# Antibody Fv variants against a putative archaeal nucleotidyltransferase

The target was a putative nucleotidyltransferase from Archaea: MNASGSKISLADERRERAVEEFVKRATQRYGNRIRSVTLFGSVARGAAGEESEIDILVVIDEEDFRLRRKLIGLSFDILLETGGDLSVKVLSDRDFQARKTHSFLRNVLAEGAKLA

The starting Fv, with heavy (HC) and light (LC) chains each numbered sequentially: VH: EVQLVQSGAEVKKPGSSVKVSCKASGGTFDLFVISWVRQAPGQGLEWMGAIYPLVNTTNYAQKFQGRVTITADESTSTAYMELSSLRSEDTAVYYCARLHIVVLVFQYWGQGTLVTVSS VL: NFMLTQPHSVSESPGKTVTISCTRSSGSIGSRPVQWYQQRPGSAPTTVIYENSKRPSGVPDRFSGSIDSSSNSASLTISGLKTEDEADYYCQSSDSNRFYAVFGGGTKLTVL

Here is the predicted structure of the unmutated complex.
């Protein structure tokens, strides 16, 4: 037993816990509807400040406003429990494919880290 | 605190297989992304693959596709890496490491397992 | 897939400053965070820089990291060089493929 860990910032530890909980709850509750979960934005680039929110894109199989609300709702629960500030965006697979050459999704694909 | 403890050194013949274990403690194992990284004597670090038990996903470096199998046993908090059809150039120290899923740093490393492949 | 290229070795005298480069072959260096690890013989790597420029607690402030979009590279700079800094140094970044890591070839730092 001779390995030790790196002590990274408390902000990044809170972010990891928040992201872990989101991925866990989203995939365990709605996994058959989810095509991908992607971390993007300043956090994914390594450019986040202490107050930066954690940007998450969820692609679902088909548009469903209740599922969208449930996925976004997870972010509020997780904020209260962990202090991690998730900004969850939800797109259907059709909208994702139609828009992936547009500037927003082009940036998400170029800089994001796919989690699921 | 998270700790990763690996199985002991092994000596193997060419053509055989080796299975190295990595027991994790100090966290919630199914949330860990565990990677395997090897290092031949005098050489650099080489990523082999990773497992994310929470989402039942494994990924392998193209070089090892077909020879490496990475698994996890959540009940024992242990990840495994099995490398088959061993050759002498597979002689290396094999590390497991836990990836921080936000900043993508390997935050925790096991102590390493020397695998020697010789006839 | 991309490669990260480091010089094979660098050397410098105690008290001086050394910079180790890490050049990305395709795609932007700034698209994913870059980490730096120190490895001493017989030991697992340890993190000296994460997220391009952040130091873990306990790493001296004479270690610094940066990225440069014009040369598409990252750099590890060690000022006030000490003999205990003699080690191998690796940069690492990620591919967009799920948690796929890319390591640089490593740089042997000799302190003369």
């Amino acid at each position: 037993m001779n390995a030790s860990g790196s002590k990274i910032s408390l902000a990044d530890e809170r972010r990891e816990r928040a992201v872990e909980e989101f991925v866990k709850r989203a995939t365990q509750r709605y996994g058959n509807r989810i095509r991908s979960v992607t971390l993007f934005g300043s956090v994914a680039r390594g450019a986040a400040g202490e107050e930066s929110e954690i940007d998450i894109l969820v692609v679902i199989d088909e548009e469903d406003f209740r599922l969208r609300r449930k996925l976004i709702g997870l972010s509020f629960d997780i904020l209260l429990e962990t202090g991690g500030d998730l900004s969850v965006k939800v797109l259907s697979d059709r909208d994702f494919q139609a828009r992936k050459t547009h500037s927003f999704l082009r940036n998400v694909l170029a800089e994001g880290a796919k989690l699921a | 605190e998270v700790q990763l403890v690996q199985s002991g050194a092994e000596v193997k013949k060419p053509g055989s297989s080796v299975k190295v274990s990595c027991k994790a403690s100090g966290g919630t194992f199914d949330l860990f992304v565990i990677s395997w990284v090897r290092q031949a004597p005098g050489q650099g670090l080489e990523w082999m693959g990773a497992i994310y038990p929470l989402v039942n996903t494994t990924n392998y470096a193209q070089k090892f596709q077909g020879r490496v199998t990475i698994t996890a046993d959540e009940s024992t908090s242990t990840a495994y890496m099995e490398l088959s059809s061993l050759r002498s150039e597979d002689t290396a120290v094999y590390y497991c490491a836990r990836l921080h899923i936000v900043v993508l740093v390997f935050q925790y490393w096991g102590q390493g397992t020397l695998v020697t492949v010789s006839s | 897939n991309f490669m990260l290229t480091q010089p094979h070795s660098v050397s410098e005298s105690p008290g001086k400053t050394v910079t180790i480069s890490c050049t990305r072959s395709s795609g932007s260096i700034g698209s994913r965070p870059v980490q730096w690890y120190q490895q001493r013989p017989g030991s697992a790597p340890t993190t000296v820089i994460y997220e391009n420029s952040k130091r873990p607690s306990g790493v001296p402030d004479r270690f610094s990291g940066s990225i440069d979009s014009s040369s598409n590279s990252a750099s590890l700079t060690i000022s006030g060089l000490k003999t205990e800094d003699e080690a191998d140094y690796y940069c690492q970044s990620s591919d967009s493929n799920r948690f796929y890591a890319v390591f640089g070839g490593g740089t042997k730092l000799t302190v003369l």

All structures and outcomes here came from computational prediction, and no affinity was measured.

## HC L54I

HC L54I in CDR-H2 left predicted affinity about level. Leucine had touched target Val23 and Lys24, whereas isoleucine, which branches nearer the backbone, reached only Lys24. The starting design remained the template, the best design so far.

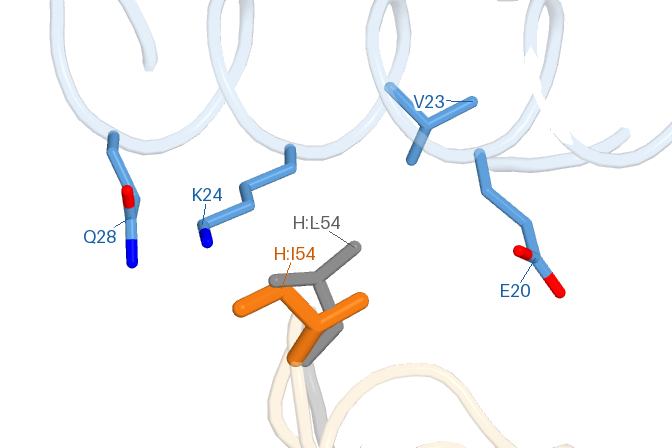
HC L54I, with the old side chain gray, the new one orange, and target Glu20, Val23, Lys24 and Gln28 blue. In every panel, a dashed line is a polar contact in that particular model; only those that persist from model to model count as bonds in the text.

## HC L31F + I101W

Predicted affinity fell sharply with HC L31F + I101W, and both were discarded. HC Leu31 in CDR-H1 had rested against target Glu20 and Lys24. HC Ile101 in CDR-H3 had covered Glu16, Val19 and Glu20 on the same target helix, its backbone hydrogen-bonding to Glu16. The variant could not be placed reliably, so crowding by either aromatic ring was only a possible explanation.

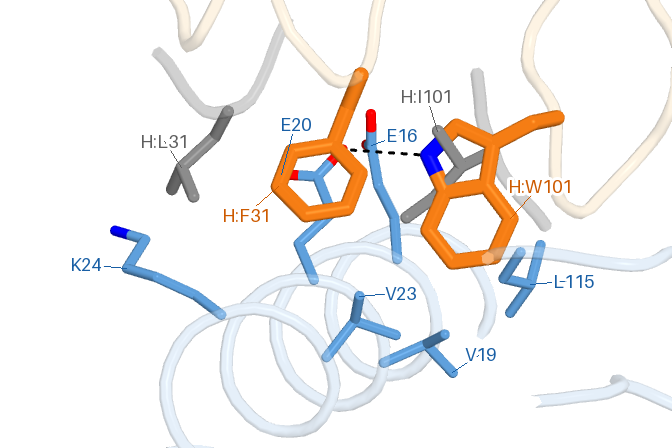
HC L31F + I101W with target Glu16, Val19, Glu20, Val23 and Lys24.

## LC Y50W

The framework substitution LC Y50W lowered predicted affinity and was dropped. Tyrosine had contacted target Ile8 and hydrogen-bonded to the Ser9 backbone. Tryptophan touched both residues but lost the bond. New contacts elsewhere, with target Asp12 and Gly46, did not compensate, suggesting that the tyrosine hydroxyl mattered more than a larger ring.

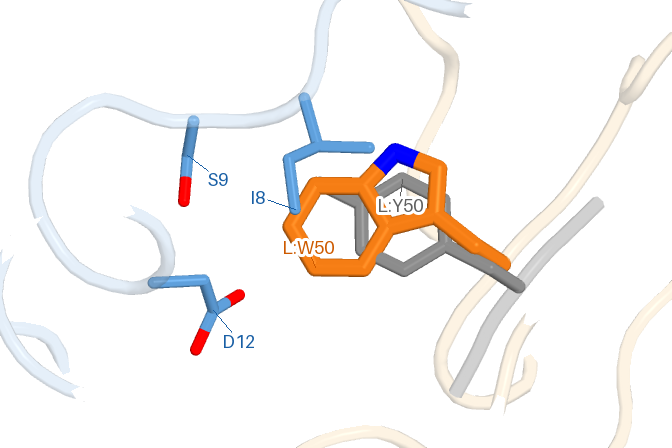
LC Y50W with target Ile8, Ser9 and Asp12.

## HC Y52L + R98V

With HC Y52L + R98V, predicted affinity fell, so the template stood. HC Arg98 in CDR-H3 had formed salt bridges with target Glu16 and Glu20, while valine found no stable partner. HC residue 52 in CDR-H2 moved from target Val23 to Leu115. The whole Fv shifted, and HC Leu54 lost contact with the target helix. The missing charge pairing probably contributed, although this variant did not separate the substitutions.

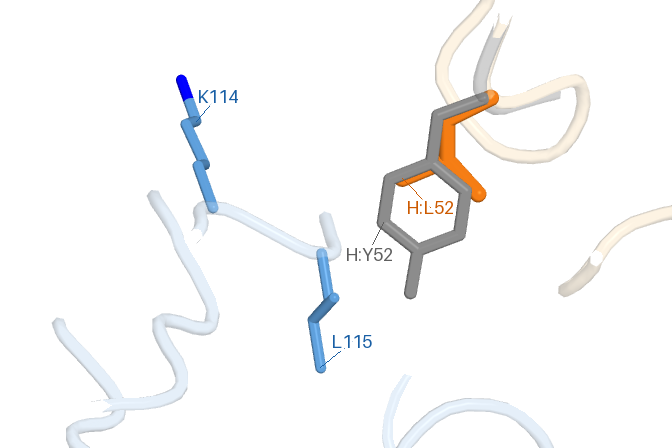
HC Y52L with target Lys114 and Leu115, the old binder superimposed on the new pose.

## HC Y52R

On its own, HC Y52R reduced predicted affinity and was not kept. Arginine exchanged the ring's contact with target Val23 for a hydrogen bond to the Lys114 backbone. HC Leu54 also lost target Lys24, and HC Ile101 lost target Glu20. Both replacements of HC Tyr52 thus gave up Val23, suggesting that the ring helped seat the heavy chain on the helix.

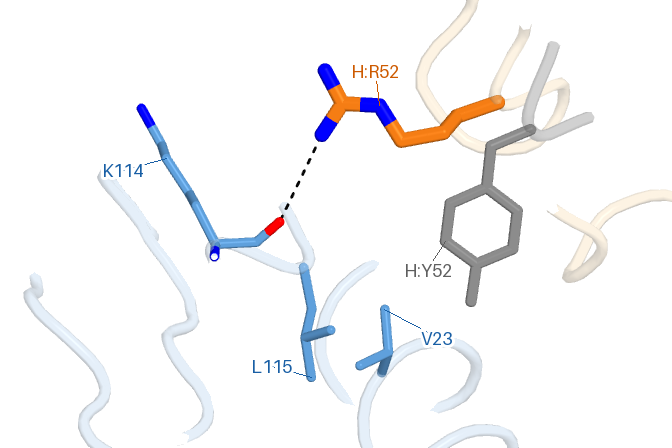
HC Y52R with target Val23, Lys114 and Leu115.

## HC V55L + LC N97E

Predicted affinity rose with HC V55L + LC N97E, which became the template. In CDR-H2, the longer leucine kept valine's contacts with target Thr27 and Ala116 and also reached Val23. LC residue 97 in CDR-L3 had no lasting contact before or after. Fuller hydrophobic coverage was a plausible cause, but neither substitution was tested alone.

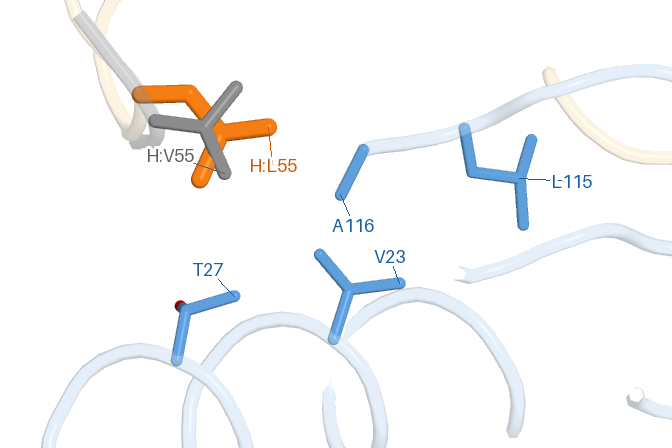
HC V55L with target Val23, Thr27, Leu115 and Ala116.

## LC R32Q + D95T

LC R32Q + D95T raised predicted affinity, and both were carried forward. In CDR-L1, arginine had hydrogen-bonded to the backbone of target Ala110, Glu111 and Gly112, whereas glutamine kept only the Ala110 bond. LC residue 95 made no persistent contact in either form, but neighboring LC Ser96 gained a bond to the target Leu109 backbone. CDR-L3 may have settled differently, though the contacts did not clearly explain the rise.

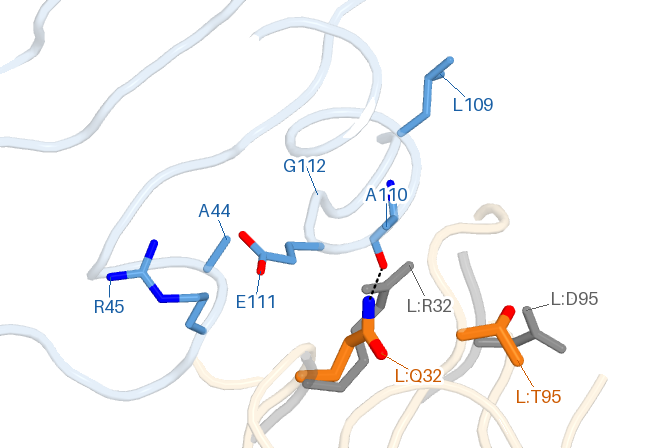
LC R32Q + D95T with target Ala44, Arg45 and Leu109 to Gly112.

## HC V103L + LC S31T

Combining HC V103L + LC S31T brought predicted affinity down, and neither was retained. In CDR-H3, leucine added target Ile8 to the existing Asp12 contact. In CDR-L1, threonine touched target Glu111 as serine had. However, HC Ile101 no longer nestled against target Glu16, and LC Ser96 lost its bonds to the backbone of target Leu109 and Lys114. These indirect losses may have outweighed the added packing.

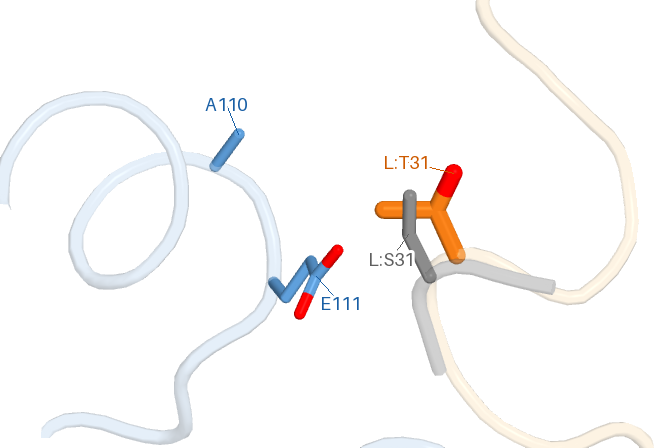
LC S31T with target Ala110 and Glu111.

## LC S31W

The single substitution LC S31W lifted predicted affinity and gave a new template. Serine had met only target Glu111, while the broad indole lay against Ala110 as well. LC Gln32 gained a bond to the target Glu111 backbone, and HC Leu55 regained target Val23. The ring probably helped by covering the end of this target helix and steadying the adjacent hydrogen bonds.

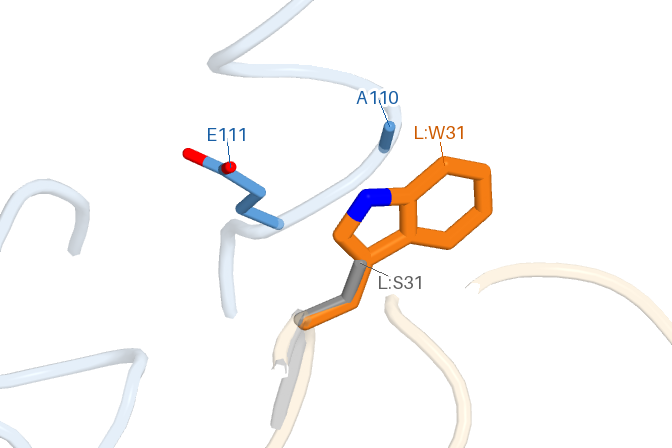
LC S31W with target Ala110 and Glu111.

## LC W31I + Q32Y

A large fall in predicted affinity followed LC W31I + Q32Y, and the pair was rejected. Isoleucine retained target Glu111 but not Ala110. Tyrosine bonded to the backbone of target Ala110 and Gly112 and leaned on Glu111 and Gly112. Elsewhere, HC Leu55 lost target Val23, and LC Ser96 lost its bond to target Leu109. Removing the indole likely contributed, but the tyrosine's share was unresolved.

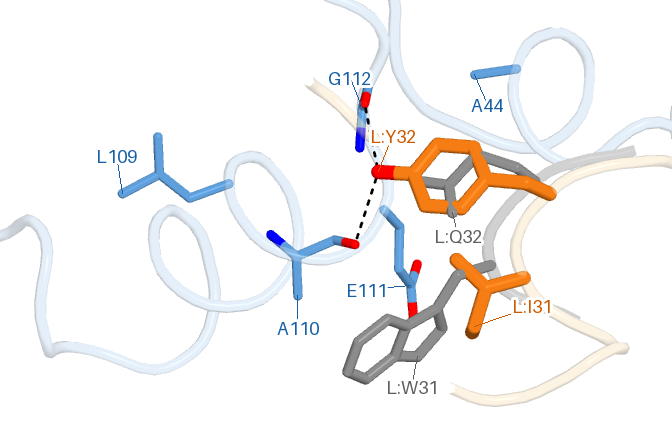
LC W31I + Q32Y with target Ala44 and Leu109 to Gly112.

## LC G30M

Predicted affinity hardly moved with LC G30M, and the template kept glycine. Either residue at this CDR-L1 position only grazed target Arg45, so the long methionine side chain apparently found little to engage.

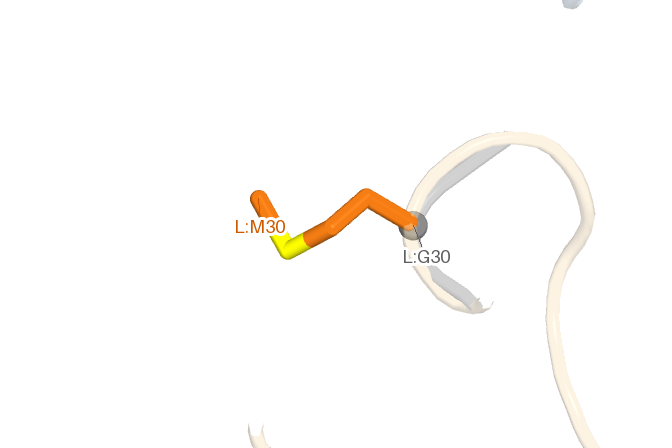
LC G30M, with no target residue near enough to draw.

## HC L55V + LC Q32L

HC L55V + LC Q32L made no appreciable difference to predicted affinity and was not adopted. The shorter valine held target Thr27 but gave up Val23 and Ala116. LC Leu32 replaced glutamine's hydrogen bonds with nonpolar contact against target Ala44, Glu111, Gly112 and Ala113. A loss at one site may have offset a gain at the other, or both effects may have been small.

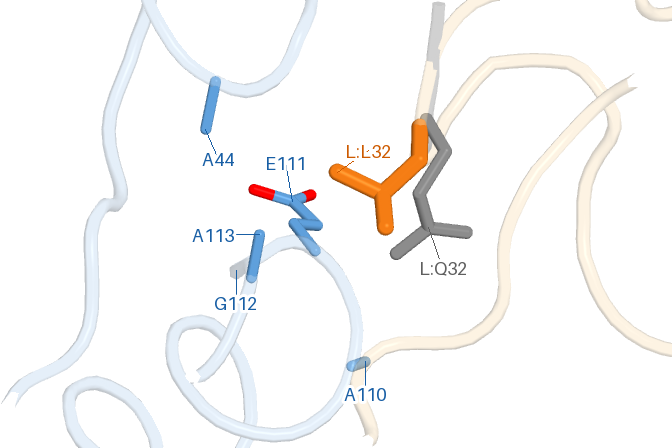
LC Q32L with target Ala44 and Ala110 to Ala113.

## HC R98G

HC R98G caused predicted affinity to fall, so arginine stayed. Glycine removed the salt bridges to target Glu16 and Glu20 and offered no stable contact in return. Packing was also lost between HC Ile101 and target Glu16, and between HC Leu55 and target Val23. This variant isolated the position and supported the inference that the acidic helix face favored a positive partner.

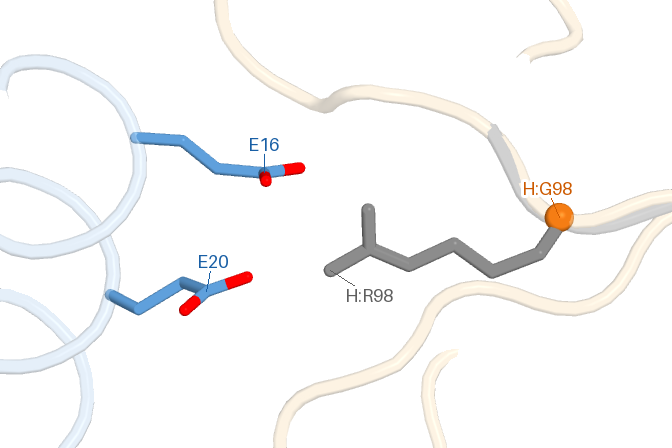
HC R98G with target Glu16 and Glu20.

## LC Q32R + S96G

After LC Q32R + S96G, predicted affinity was essentially unchanged, and the template stayed. Arginine again reached the target Gly112 backbone and lay against Glu111. Glycine kept the main-chain hydrogen bond with target Lys114, which needs no side chain, but lost serine's bond to target Leu109. The two effects may have cancelled.

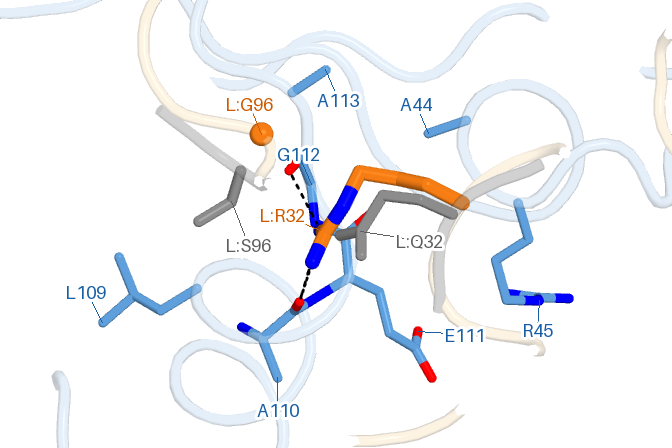
LC Q32R + S96G with target Ala44, Arg45 and Leu109 to Ala113.

## HC V55L + LC S31W + R32Q + D95T + N97E

The best design overall carried HC V55L and LC S31W + R32Q + D95T + N97E. Its interface was modelled with confidence, and its predicted affinity stood far above that of the starting Fv.

Its sequence: VH: EVQLVQSGAEVKKPGSSVKVSCKASGGTFDLFVISWVRQAPGQGLEWMGAIYPLLNTTNYAQKFQGRVTITADESTSTAYMELSSLRSEDTAVYYCARLHIVVLVFQYWGQGTLVTVSS VL: NFMLTQPHSVSESPGKTVTISCTRSSGSIGWQPVQWYQQRPGSAPTTVIYENSKRPSGVPDRFSGSIDSSSNSASLTISGLKTEDEADYYCQSSTSERFYAVFGGGTKLTVL

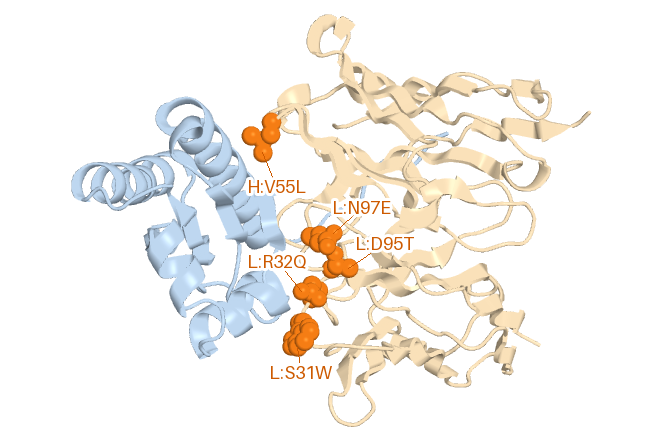
The final complex, with the target pale blue, the binder pale orange, and side chains that differ from the start as orange spheres.

## What the predictions favored

On the target helix spanning Asp12 to Gln28, the predictions favored a positive charge among hydrophobic side chains. HC Arg98 paired with target Glu16 and Glu20, while aliphatic HC Leu31, Ile101, Val102 and Val103 lined the helix. Around target Val23, the preferred set was tyrosine at HC 52, leucine or isoleucine at HC 54 and, less certainly, leucine at HC 55.

Along target Leu109 to Lys114, the models favored a broad aromatic at LC 31, with tryptophan supported by a single substitution. LC Gln32 and Ser96 bonded to the target backbone there, although paired variants accommodated leucine or arginine at LC 32 and glycine at LC 96. At target Ser9, a hydrogen-bonding tyrosine at LC 50 was preferred.

The changes to avoid, by these predictions, were removing the charge at HC 98, replacing HC Tyr52 or LC Tyr50, and introducing aromatics at HC 31 and 101 together. The pairs HC V103L + LC S31T and especially LC W31I + Q32Y were also disfavored, while added bulk at LC 30 brought no predicted benefit.